Mutating a nanobody against a bacterial winged helix-turn-helix regulator

The target was a bacterial transcriptional regulator of the winged helix-turn-helix family, possibly one domain of the full protein. The site examined was a surface made of helices, short strands and their connecting loops.

Target sequence: MALRVVFPTKSSGAADRCAREILETVPLVMRVVRAEMRRQGALVVSVPQFRALAFVERHPGVSLAGVAEHLGVTAPTASTIVDRLVRRGLVGRVPDPEERRRVVLSLTPAGGRLFARLRARARRQVATRLEGASAADLRKVTAALAVLDRLFREEARVIG

Starting nanobody: QVQLQESGGGLVQAGGSLRVSCAASGRPLSVYIAAWFRQAPGKEREFLAAMAGATNTDYGDSVRGRFTISRDYAKNSVDLQLDGLRPEDTAVYYCAAGRGGLRRSLEESYKYWGQGTQVTVSS

Nobody measured binding here; all structures and outcomes came from computational prediction. Residues are numbered sequentially along each chain, rather than by an antibody convention. Each candidate was built on, and compared with, the best design so far, called the reference. The first reference was the starting nanobody, which could not be placed reliably on the target.

1. After Arg99→Tyr and Tyr112→Asn, both in the binder's CDR3, predicted binding was reduced. The nanobody's position was uncertain before and after, so no contact could explain the decline, and the starting design remained the reference.

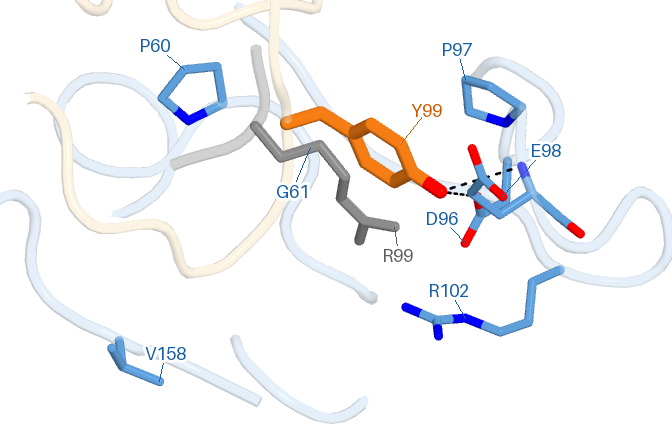
Arg99→Tyr near target Asp96, Pro97 and Glu98, with the old side chain gray, the new one orange and target residues blue, as in all close-ups. Throughout, dashed lines are the polar contacts of just the one model drawn; only those that persist from model to model count as bonds in the text.

2. With Gly101→Tyr and Leu102→His in CDR3, modelled binding dropped. Again there was no trustworthy binding mode to interpret, and neither mutation was kept.

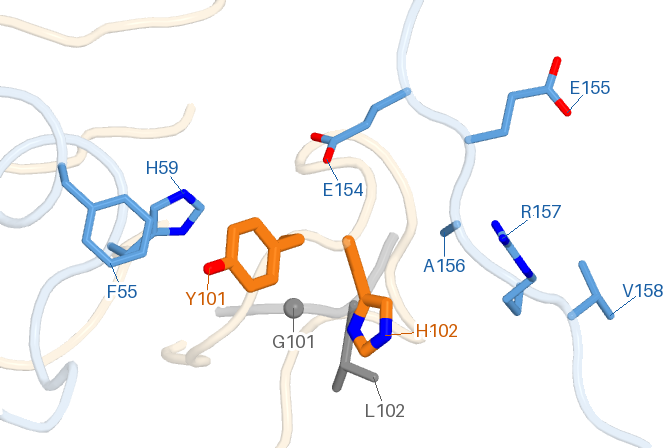
Gly101→Tyr and Leu102→His near target His59, Glu154 and Ala156.

3. After Arg27→Phe in CDR1, predicted binding was far better than that of the reference. The nanobody now settled into a defined position, with Phe27 against Pro97 in a target loop. Aromatic rings stack well on proline, and a phenylalanine probably offered a firmer anchor than the flexible, charged arginine. This candidate became the reference.

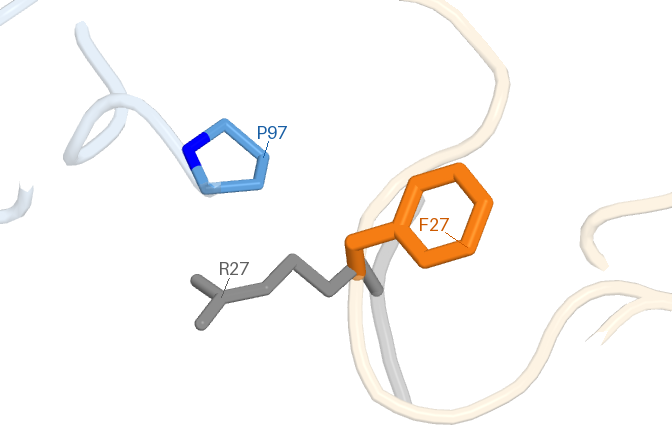
Arg27→Phe beside target Pro97.

4. Thr55→Val in CDR2, together with Ser105→Arg in CDR3, was computed to be beneficial. Thr55 had hydrogen-bonded to target Glu57 and Arg119. Valine, similar in shape but without the hydroxyl, kept only the backbone bond to Glu57, while adding target Phe115 to its contacts with Ala116 and Arg119, a largely nonpolar setting. Ser105 had merely grazed target Glu154, whereas Arg105 formed a salt bridge with Asp149 and lay against Arg153 despite their like charges. Either mutation could have supplied the gain, and both were carried forward.

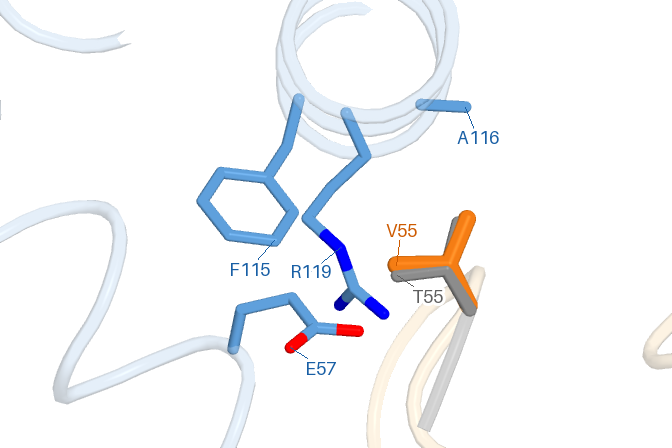
Thr55→Val among target Glu57, Phe115, Ala116 and Arg119.

5. Following Ser30→Tyr in CDR1 and Val55→Tyr in CDR2, predicted binding was greatly reduced. Tyr30 leaned on target Ser106, exchanging serine's hydrogen bond for one involving the backbone. Tyr55 touched target Gly112 and Ala116 but lost Phe115, Arg119 and the backbone bond to Glu57. Binder Gly53 also lost its bond to target Glu57, and binder Val31 left target Val104. Bulky rings may have displaced both loops, at a cost that a new salt bridge from binder Arg99 to target Glu98 did not repay. The reference stood.

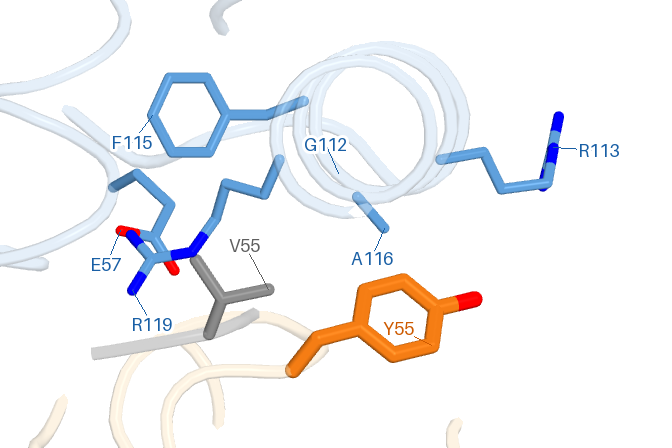
Val55→Tyr near target Glu57, Gly112, Phe115 and Ala116.

6. Given Asn56→Met in CDR2, modelled binding stayed level. Methionine preserved the backbone hydrogen bond to target Glu57 and laid its side chain along Glu57 and Arg58. The carbon stems of these charged residues can accommodate a nonpolar neighbour, but the added contact brought no clear benefit, and the mutation was not adopted.

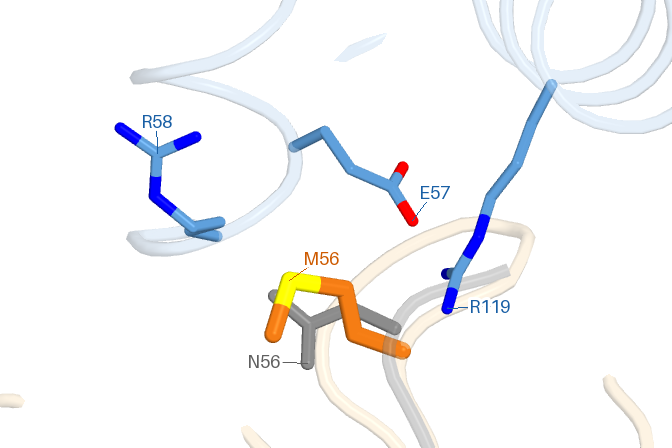
Asn56→Met beside target Glu57, Arg58 and Arg119.

7. After Val31→Asn in CDR1 and Leu102→Tyr in CDR3, expected binding was far worse than the reference's. Val31 had nestled among target Val94, Pro97 and Val104, while Leu102 had only brushed Ala156. With both replaced, the complex could no longer be modelled reliably. A polar amide on that hydrophobic patch seemed the likelier cause, though the tyrosine could have contributed. Both were discarded.

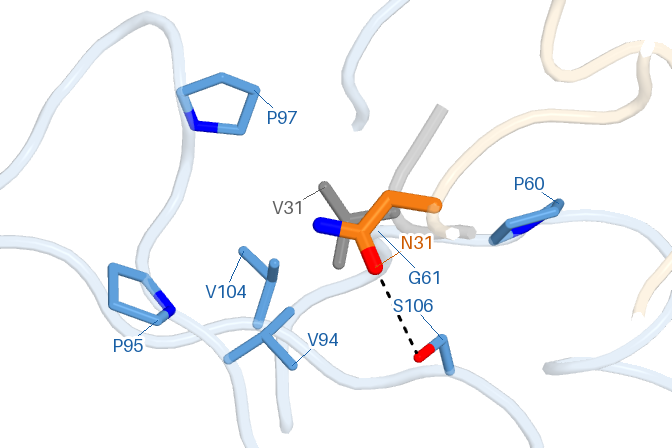
Val31→Asn near target Val94, Pro97 and Val104.

8. Val55→Ser in CDR2 with Gly101→Tyr in CDR3 was inconsequential for predicted binding. Of valine's target partners, the smaller serine retained only Ala116. Binder residues 53 to 55 lost their backbone bonds to target Glu57, although binder Asn56 gained contact with it. Meanwhile Tyr101, replacing a glycine with no stable partner, reached target His59 and Pro60 and hydrogen-bonded to the Pro60 backbone. A loss in one loop may have cancelled a gain in the other. The reference was unchanged.

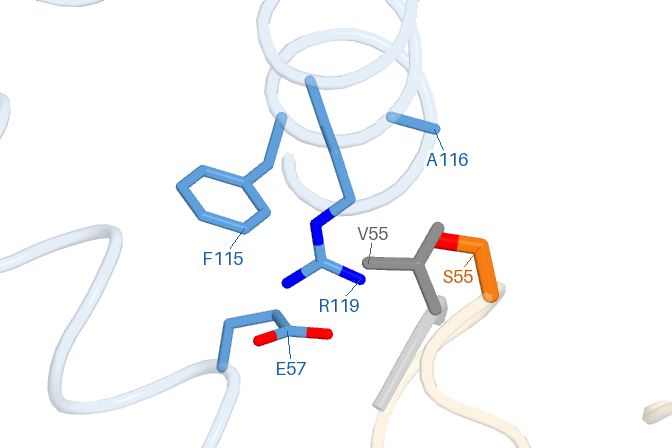
Val55→Ser near target Glu57, Phe115, Ala116 and Arg119.

9. With Val55→Phe in CDR2 and Arg99→His in CDR3, computed binding was sharply reduced. No dependable arrangement of the complex remained. Phenylalanine may have been too large for valine's place beside target Phe115 and Ala116, and the shorter, mostly neutral histidine was a poor substitute in Arg99's salt bridge with target Asp96. The two effects could not be separated, and neither mutation was retained.

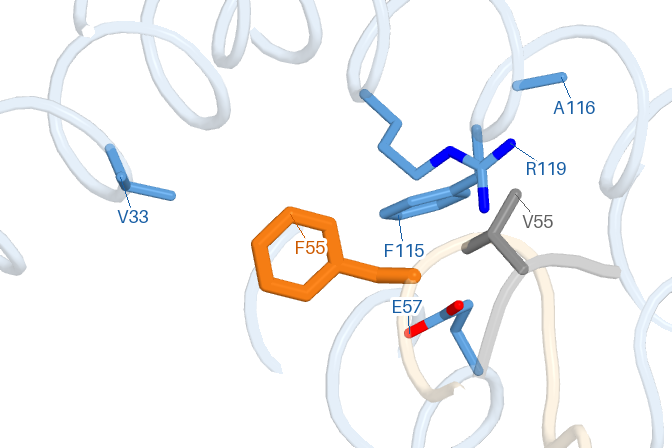
Val55→Phe near target Glu57, Phe115, Ala116 and Arg119.

10. Given Val55→Ile and Arg99→Leu, modelled binding fell steeply. Ile55 kept the backbone bond to target Glu57 and the contact with Arg119, but lost Phe115 and Ala116. Leu99 rested on target Pro97 and Glu98, with no charge to pair with Asp96. CDR1 also loosened, giving up contacts with target Val94, Val104 and Ser106. This candidate shared the loss of Arg99 with the previous one, suggesting that the charge mattered, but position 55 had changed both times too. The reference stayed.

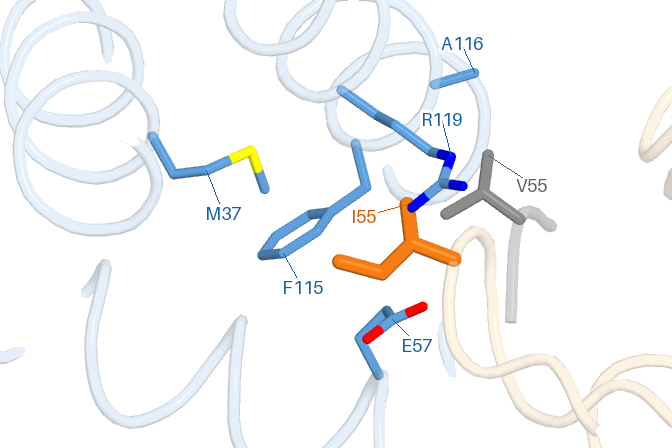
Val55→Ile near target Glu57, Phe115, Ala116 and Arg119.

11. After Val31→Gly in CDR1 and Arg104→Tyr in CDR3, predicted binding was much poorer than the reference's. Glycine made a main-chain hydrogen bond with target Gly61 but had no side chain to cover Val94, Pro97 and Val104. The binder's Arg104 had hydrogen-bonded to the backbone of target Arg58, whereas tyrosine found no lasting partner. Binder Ser30 and Tyr32 lost hydrogen bonds as well. The result fitted a need for nonpolar bulk at position 31, without isolating it, and the candidate was dropped.

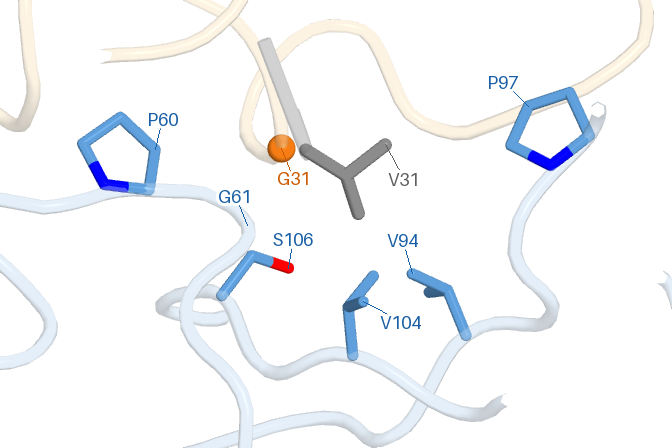
Val31→Gly near target Gly61, Val94, Pro97 and Val104.

12. Leu106→Arg in CDR3 made no appreciable difference to computed binding. Neither side chain touched the target consistently, which probably explained why so large a chemical change was tolerated. The reference kept its leucine.

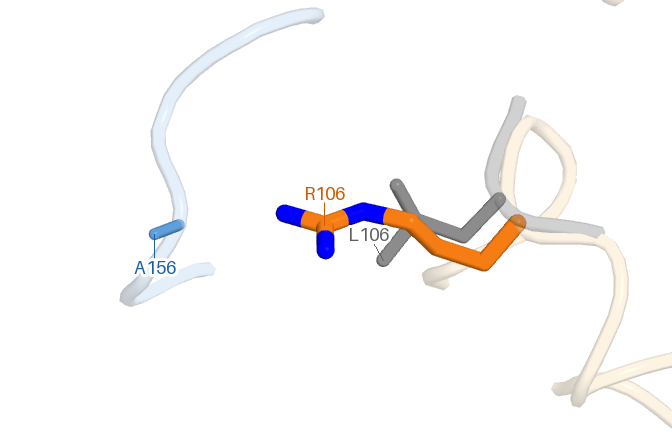
Leu106→Arg near target Ala156.

13. Following Ala52→Gly in CDR2 and Gly100→Glu in CDR3, predicted binding was reduced. Ala52 had fitted against target Arg58 and Pro60, but glycine only skimmed Glu57 and Pro60. Glu100 gained a hydrogen bond and close contact with target His59, where glycine had made no consistent contact. Losing the methyl group, or the flexibility of Gly100, may have outweighed that gain. Neither mutation went forward.

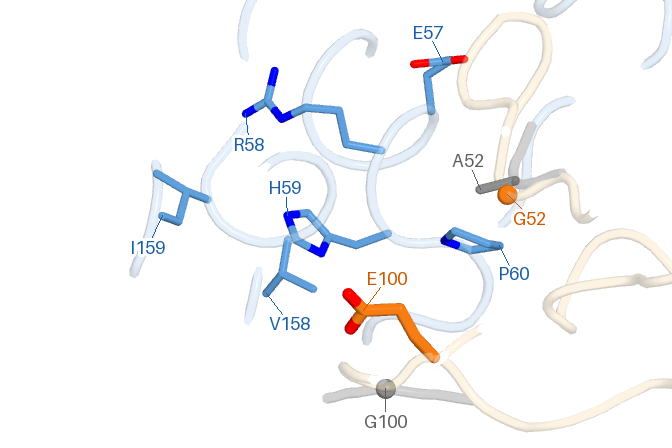
Ala52→Gly and Gly100→Glu near target Glu57, Arg58, His59 and Pro60.

14. With Tyr32→Trp and Ile33→Gly in CDR1, expected binding dropped heavily. Tyr32 had lain against target Pro97 and hydrogen-bonded to Glu98; tryptophan, lacking the hydroxyl, simply touched Glu98. Removing the Ile33 side chain abolished its hydrophobic contact with target Pro60. Hydrogen bonds from binder Ser30 and Gly53 also disappeared, suggesting that the disturbance spread into CDR2. The reference was retained.

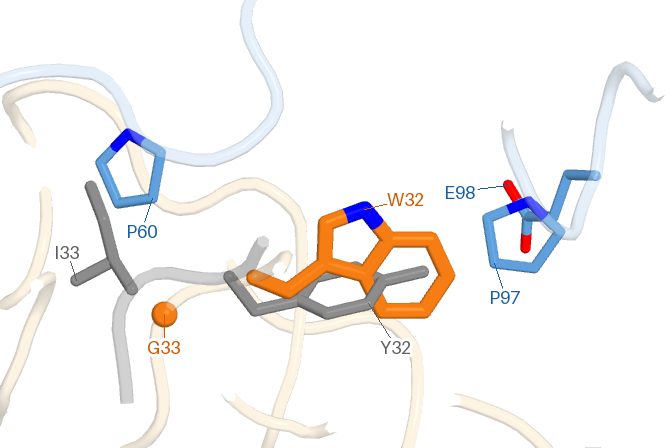
Tyr32→Trp and Ile33→Gly near target Pro60, Pro97 and Glu98.

15. After Asn56→Met in CDR2 and Gly101→Tyr in CDR3, modelled binding was better than that of the reference. Met56 kept the backbone bond to target Glu57 and extended across Glu57, Arg58 and Arg119. Tyr101 lay against target Arg58 and His59 and hydrogen-bonded to Arg58, a contact glycine could not offer. Binder Arg99 gained a salt bridge with target Glu98, although binder Ser30 lost its hydrogen bond and Ala52 slipped off target Pro60. Since Met56 alone had been neutral, the tyrosine appeared necessary for the gain, but whether it needed the methionine was untested. Both entered the new reference.

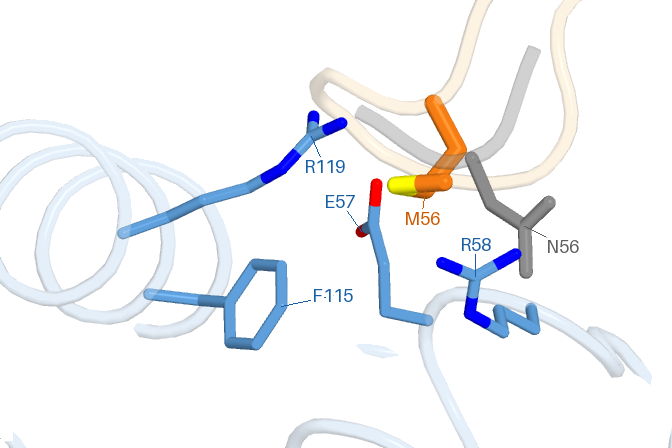
Asn56→Met beside target Glu57, Arg58 and Arg119.

16. Phe27→Arg in CDR1 with Leu102→Trp in CDR3 was predicted to be very harmful. Arg27 still touched target Pro97, and Trp102 made fuller contact with target Ala156 than leucine had. However, binder Tyr32 and Arg99 both lost their hold on target Glu98. The decline agreed with the large benefit of Phe27 in candidate 3, although the tryptophan may have shared responsibility. Neither mutation was kept.

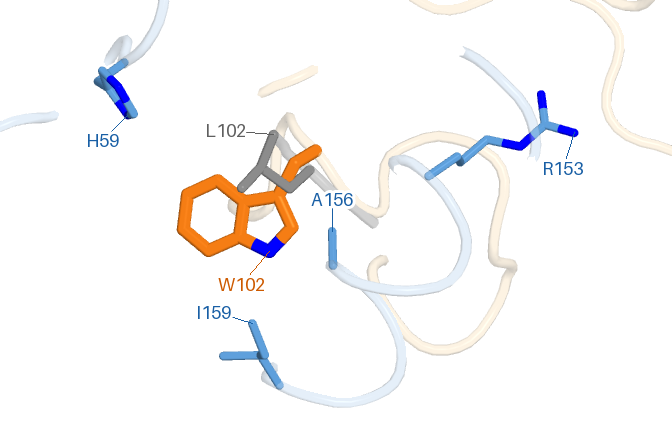
Leu102→Trp near target His59, Arg153 and Ala156.

The best design overall was candidate 15, carrying Arg27→Phe, Thr55→Val, Asn56→Met, Gly101→Tyr and Ser105→Arg. Its predicted binding was far better than that of the start, with moderate confidence in the modelled interface.

Final nanobody: QVQLQESGGGLVQAGGSLRVSCAASGFPLSVYIAAWFRQAPGKEREFLAAMAGAVMTDYGDSVRGRFTISRDYAKNSVDLQLDGLRPEDTAVYYCAAGRGYLRRRLEESYKYWGQGTQVTVSS

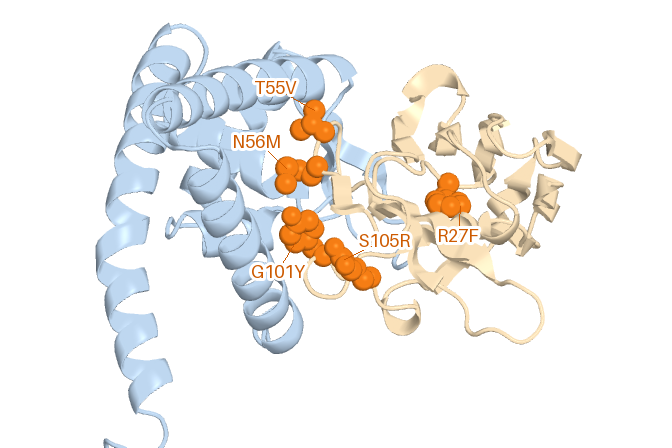
The final complex, with the target pale blue, the binder pale orange and side chains that differ from the start shown as orange spheres.

The predictions favored a CDR1 that covered the target's exposed hydrophobic residues. Aromatic Phe27 against target Pro97 had the clearest support, being the only gain from a single mutation. Beside it, binder Pro28 and Val31 covered the patch around target Val94, Ile33 met target Pro60, and Tyr32 offered a hydroxyl to target Glu98.

In CDR2, the models favored backbone hydrogen bonds from residues 53 to 56 to target Glu57, with a compact valine at 55 against target Phe115 and Ala116. In CDR3, they favored a positive charge at 99 for target Asp96 and Glu98, and an aromatic, hydrogen-bonding Tyr101, which flanked target Arg58 together with binder Met56. The role of binder Arg105 was less certain, since it ended beside target Arg153 without its earlier salt bridge.

The predictions argued against side chains larger than valine at binder position 55, a polar residue or glycine at 31, glycine at 33 or 52, and removal of the charge at 99. Each of these warnings came from paired mutations, so they applied more firmly to the combinations than to any one residue.